Target, Immunity protein 50 from Thermoactinomycetaceae: MDYLEMKGLIRSLDYIFDIHFHIDMPYQGLHDPETTPIVDLKGLFLEENRKYEAHIRFIGVGGFYINGFWHGNSPTLDLIDRGEEGWEQRYELDDVEGDIQLYCDKVEVISVKESEILIEKGIIDTKQ

Starting minibinder: MRRRPQLINLNIQVKKPPNEDGEITEEELQEVRQRFADLLFEIRQNGYELDGDVEITVDDDGIISAHARLRPVEDDDDDQ

Predicted structure:
């Protein structure tokens, strides 16, 4: 999936239901620069009246911020390519309300699948 | 616009692969604990609290893992 497709997918997300922030330590100790922080984010979007779950992985994460008191019913996310601005990390995940932010080197869409989670504007009814 | 209760739990994890000897030492456990503590300070957050304890485990492959869940504080639960 190219950048523009990923940007479109991320902008379509109506709700975020899972975030996993993790680091795999290198064998050679804590000072090895090869440590790669990863954020896995799972969200929901609607397309043609069908509901989908997206699993997006951000690799080489820095500057991670999350606010537990969101300013709206759902995030308004955008993926920004900062590569031409000379930034060391190429991508920024931005939120219009400022409730989630990170920078990363690489973005991957791990999966998109149809979801049984019920969505109404601002309300989600999750079946396990 | 009014704030909505945030319902997203945040899972934080640090893993260390086994050393060449396959032995797990107290020094290695301390390295994982220290890196996890450092990670918690590196994460910028507001309105989150620990949901339970930090869990240290070792799997069958010798991978040492530190894991914690952070939950949003309740906004309508006498928040003042």
């Amino acid at each position: 999936m190219d950048y523009l497709e990923m940007k479109g997918l991320i902008r379509s997300l109506d709700y975020i239901f899972d975030i996993h922030f993790h680091i795999d330590m290198p064998y050679q100790g804590l000072h090895d620069p090869e440590t790669t922080p990863i954020v896995d984010l799972k969200g929901l979007f609607l397309e043609e009246n069908r509901k989908y779950e997206a699993h997006i992985r951000f690799i080489g994460v820095g500057g991670f911020y999350i606010n537990g008191f969101w300013h709206g019913n759902s995030p308004t996310l955008d993926l920004i390519d900062r590569g031409e601005e000379g930034w060391e990390q190429r991508y920024e995940l931005d939120d219009v309300e400022g409730d989630i932010q990170l920078y990363c080197d690489k973005v991957e869409v791990i999966s998109v699948k149809e979801s049984e989670i019920l969505i109404e504007k601002g309300i989600i009814d999750t079946k396990q | 616009m009014r704030r909505r209760p945030q319902l997203i739990n945040l899972n934080i994890q640090v893993k260390k692969p086994p050393n060449e000897d396959g032995e797990i030492t107290e020094e290695e456990l301390q390295e994982v604990r220290q890196r996890f503590a450092d990670l918690l300070f590196e994460i910028r957050q507001n309105g989150y609290e620990l949901d339970g304890d930090v869990e240290i485990t070792v799997d069958d492959d010798g991978i040492i893992s530190a894991h914690a869940r952070l939950r949003p504080v309740e906004d309508d639960d006498d928040d003042q």

Nothing here is tested in the laboratory: all structures and effects on binding are computed predictions.

## Step 1

Problem: How does N11S/N19K, in the binder's first strand and the following loop, affect binding?

Solution: Predicted affinity is higher, and this becomes the current lead. S11 keeps the backbone hydrogen bonds to target I19 and F21, and its hydroxyl hydrogen-bonds to target H20, where asparagine only made contact. K19 stays peripheral, while binder N9 gains backbone pairing with target F17. Better strand pairing may explain the gain.

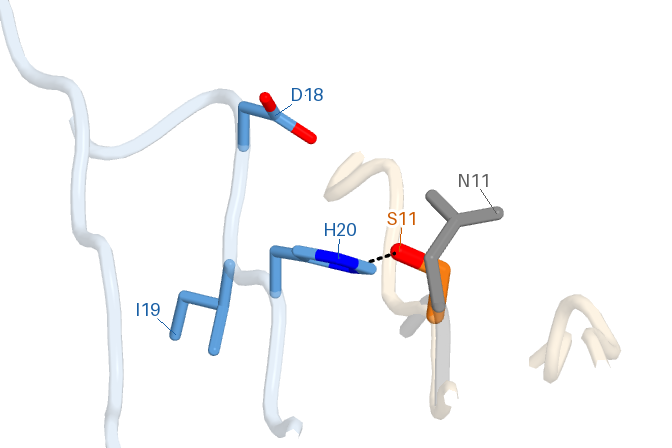
N11S near target D18, I19 and H20, with the old side chain gray, the new orange and target residues blue. Each close-up shows one of several predicted models, with close polar atoms joined by dashes; a bond that most other predictions lack is treated as absent in the text.

## Step 2

Problem: What follows from K16F/E20N, in the same strand and loop?

Solution: The predicted effect is negative. F16 meets target M25 as lysine did, and position 20 remains unengaged. Binder helix residues R35 and L39 lose contacts, so the ring may disturb nearby packing.

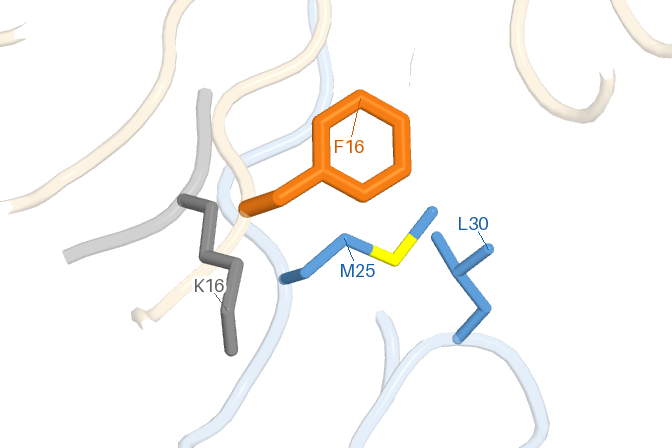
K16F near target M25 and L30.

## Step 3

Problem: How does the first-strand pair N9R/I12A fare?

Solution: It is expected to be a much weaker binder. R9 keeps its backbone bonds but loses contact with target D18, despite their opposite charges. A12 only grazes target F21, which isoleucine lay against, probably leaving that ring less covered.

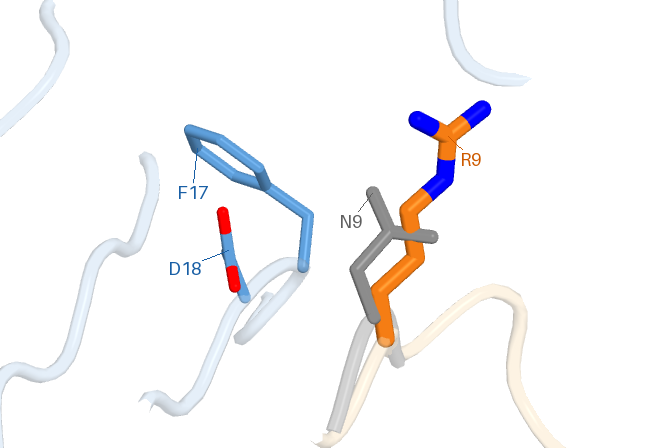
N9R near target F17 and D18.

## Step 4

Problem: What do the loop substitutions R4K/E20R do?

Solution: They are predicted to impair binding greatly. Neither position engages the target firmly, before or after. Binder I43 loses target F64 and I66, but the local contacts do not explain why.

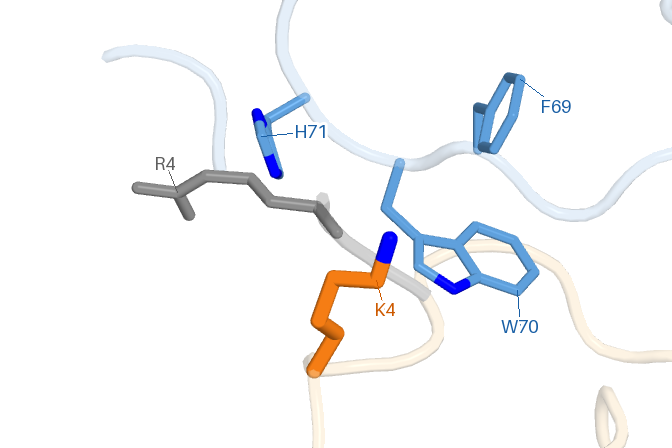
R4K near target F69, W70 and H71, with the old binder overlaid on the new pose.

## Step 5

Problem: What about K19Y/E42I, in a loop and the helix?

Solution: Predicted affinity is far lower. Binder K19 only brushed target Q28, and E42 target P37 and F64. With both charges replaced by greasier groups, the variant cannot be placed reliably, so the cause is unclear.

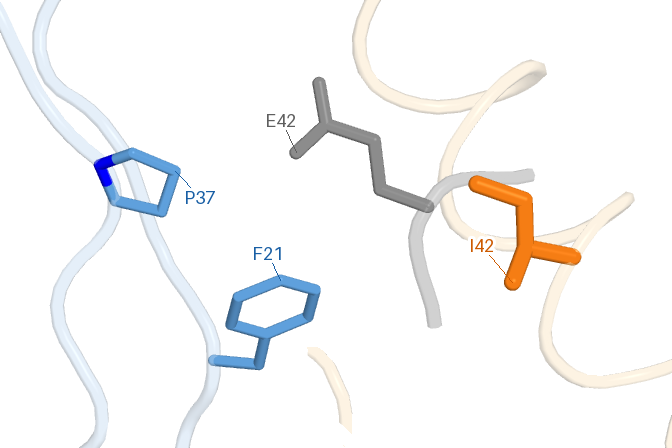
E42I near target F21 and P37, with the variant overlaid on the earlier pose.

## Step 6

Problem: How does V14A/D75E, in the first strand and tail, compare?

Solution: The predicted effect is strongly negative. Binder V14 rested against target I23 and M25, whereas alanine reaches neither. E75 loses a faint contact with target F69, and the binder moves. Lost hydrophobic bulk is a plausible cause.

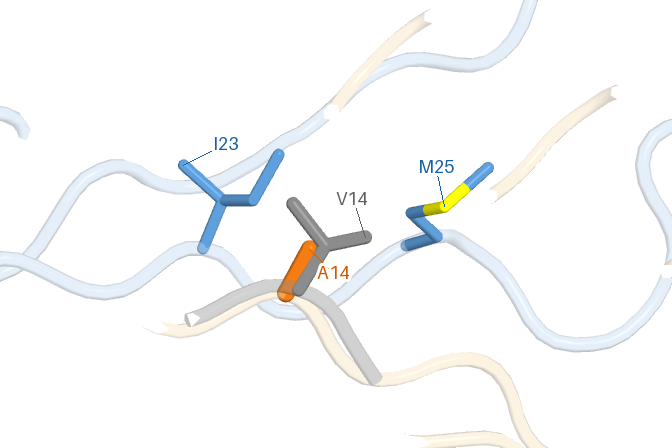
V14A near target I23 and M25.

## Step 7

Problem: What results from P18Q/L39Y, in a loop and the helix?

Solution: A much weaker binder is expected. Position 18 still skims target Y27. Binder L39 touched target F21, H22, I23 and P37, but tyrosine keeps only F21 and I23. Binder I43 also loses F21, suggesting that the larger ring crowds this patch.

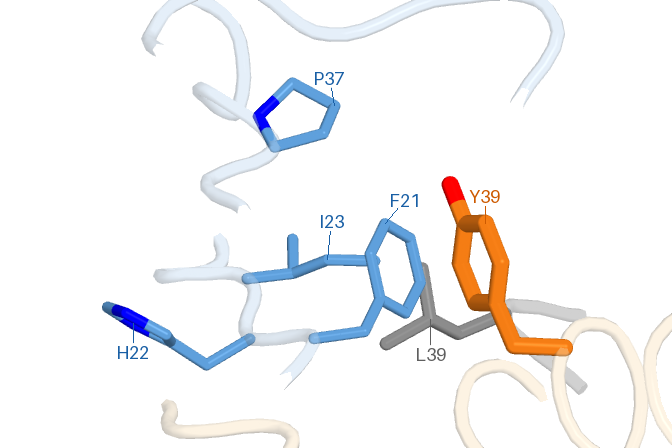
L39Y near target F21, H22, I23 and P37.

## Step 8

Problem: What happens with Q13N/E20S, in the first strand and its loop?

Solution: Predicted affinity falls sharply. N13 preserves the backbone pairing but loses the hydrogen bond to target H20, perhaps because asparagine is one carbon shorter. Position 20 stays out of contact.

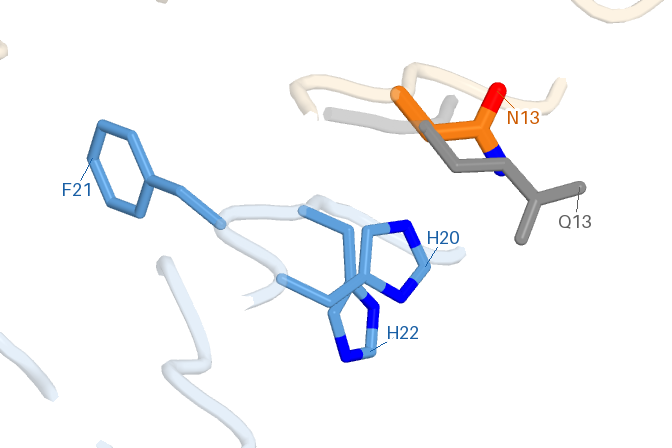
Q13N near target H20, F21 and H22.

## Step 9

Problem: How does Q6M/I12L, in the opening loop and first strand, perform?

Solution: It is predicted to impair binding severely. Position 6 trades target W70 for a patch including I16, I19 and I66, while position 12 moves from target F21 to I23 and M25. Binder N9 pairs with target F21 instead of F17, suggesting that the strand has slipped out of register.

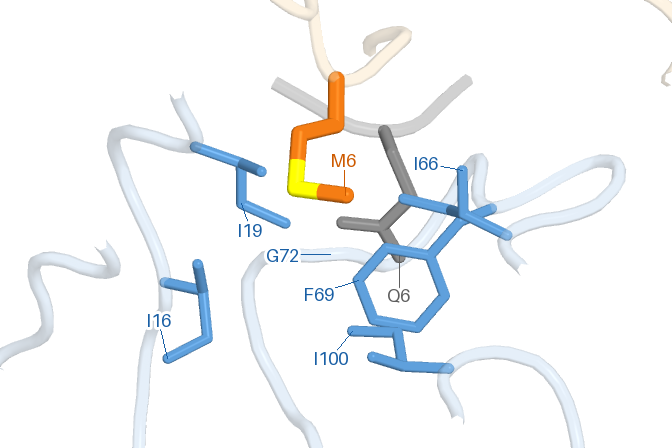
Q6M near target I16, I19, I66, F69, G72 and I100, with the old binder overlaid on the new pose.

## Step 10

Problem: What is the effect of Q13F/E20D?

Solution: The predicted effect is heavily negative. F13 lies against target H20 and H22 but cannot make glutamine's side-chain hydrogen bond, and D20 remains unengaged. The binder repositions and its S11 also loses the bond to H20, so ring contact seems a poor replacement for these polar links.

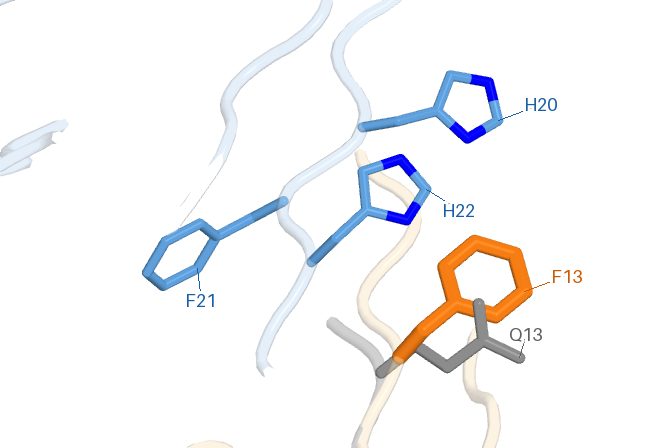
Q13F near target H20, F21 and H22.

## Step 11

Problem: Where does N9F/E31D, in the first strand and helix, leave binding?

Solution: Predicted affinity is much lower. The backbone partners of position 9 change from target F17 and I19 to I19 and F21, again suggesting a slipped strand. The shorter D31 loses contact with target M25.

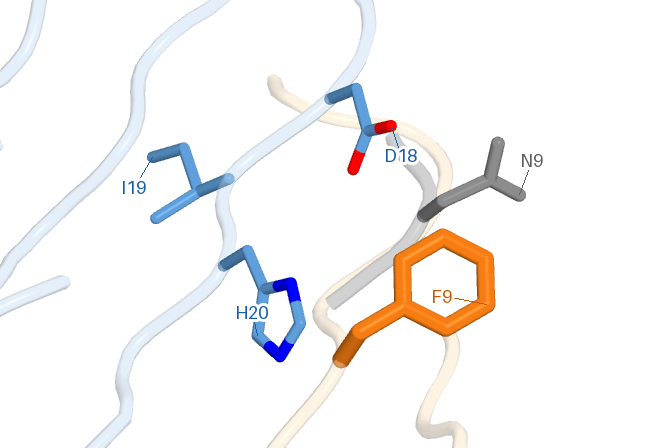
N9F near target D18, I19 and H20, with the old binder overlaid on the new pose.

## Step 12

Problem: How does M1H/I8L, in the opening loop, fare?

Solution: It is expected to be a stronger binder and becomes the current lead. Position 1 stays free of the target. L8 keeps isoleucine's contacts with target I16, I19 and W70 and adds F17 and D18. Leucine branches farther from the backbone and may fit better, though it is not tested alone.

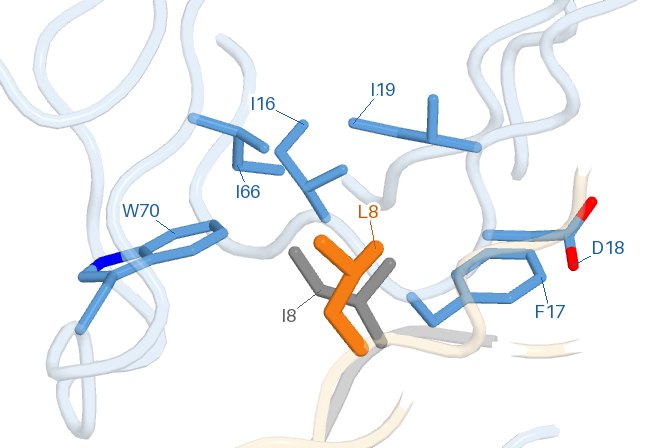
I8L near target I16, F17, D18, I19, I66 and W70.

## Step 13

Problem: What does Q13E/R35D, in the first strand and helix, do?

Solution: The pair is predicted to impair binding greatly. E13 retains glutamine's contacts, including the hydrogen bond to target H20. Binder R35 lay against target I23 and M25, which the short aspartate misses. That loss may matter, as may extra negative charge facing an acidic target.

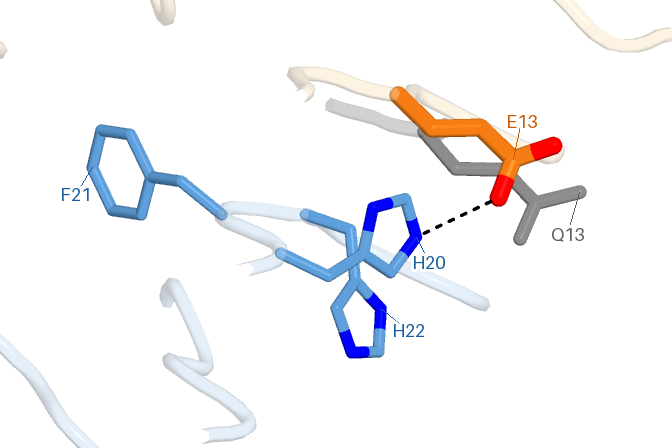
Q13E near target H20, F21 and H22.

## Step 14

Problem: What about Q13E/I43F, which alters the first two strands?

Solution: Predicted affinity is lower. E13 still bonds to target H20, but position 43 exchanges target F21 and F64 for I66. The binder settles differently, and its K16 and R35 lose target M25, perhaps to accommodate the bulkier ring.

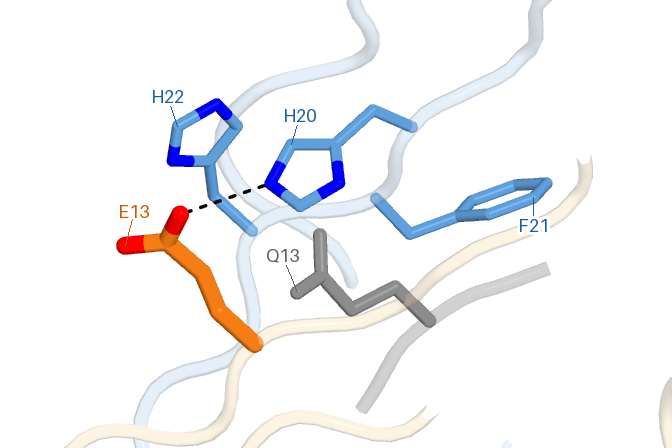
Q13E near target H20, F21 and H22, with the old binder overlaid on the new pose.

## Step 15

Problem: How does the first-strand pair Q13E/V14A compare?

Solution: A far weaker binder is expected. E13 slides along to pair with target I23 and M25, losing H20 and approaching the like-charged D24. A14 keeps target M25 but loses I23. Charge repulsion and reduced packing may both contribute.

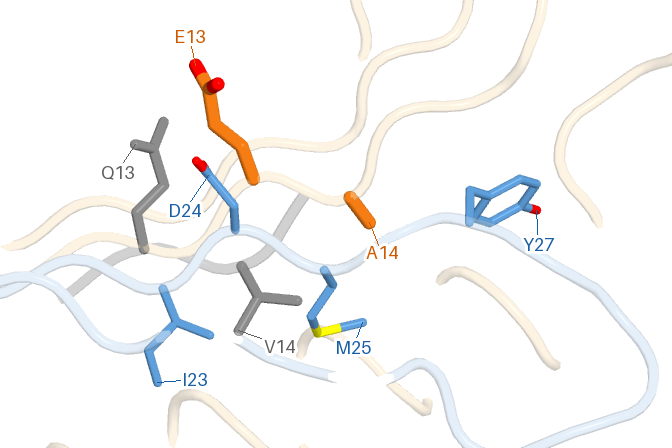
Q13E/V14A near target I23, D24, M25 and Y27, with the old binder overlaid on the new pose.

## Step 16

Problem: What follows from R4N/I43F, in the opening loop and second strand?

Solution: The predicted effect is strongly negative. Position 4, previously free, hydrogen-bonds to target Y15 and L118, and F43 adds target I66 to F21 and F64. However, the binder moves and its L8 loses target I16, F17 and D18, which may outweigh those gains.

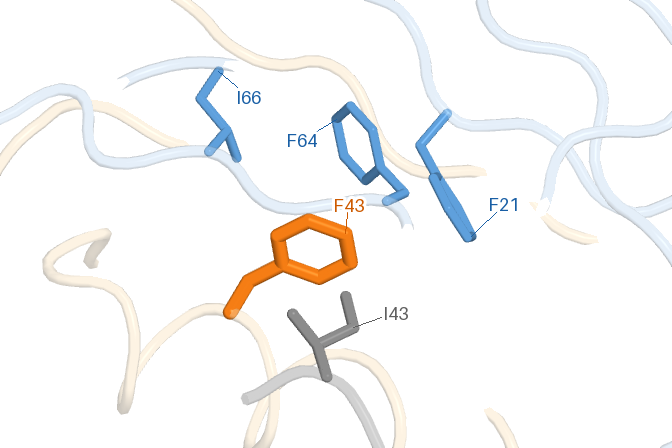
I43F near target F21, F64 and I66, with the old binder overlaid on the new pose.

## What the target wants

The best design carries M1H/I8L/N11S/N19K and is predicted to bind far more strongly than the start, with a confidently modelled interface: HRRRPQLLNLSIQVKKPPKEDGEITEEELQEVRQRFADLLFEIRQNGYELDGDVEITVDDDGIISAHARLRPVEDDDDDQ

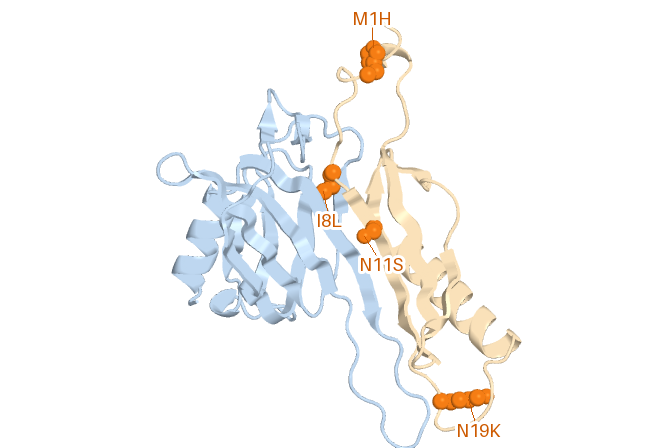
The final complex, with the target pale blue, the binder pale orange and side chains differing from the start as orange spheres.

The predictions favor backbone pairing along two target edges: binder N9, S11, Q13 and K15 with target F17 through M25, and binder R44 and N46 with target F64 through G68. Because substitutions come in pairs, individual side-chain preferences remain inferences.

On the binder's first strand, the favored polar groups are asparagine at 9 for target D18, and serine at 11 and glutamine at 13 for target H20. The hydrophobic contacts favor medium aliphatic side chains: L8 by target I16, I19 and W70, V14 by I23 and M25, and L39 and I43 around F21. A long side chain at binder 35 helps cover target I23 and M25.

The predictions argue against aromatic rings at binder 9, 13, 16, 39 and 43, alanine at 12 or 14, acids at 13 or 35, and new contacts that come at the cost of strand register.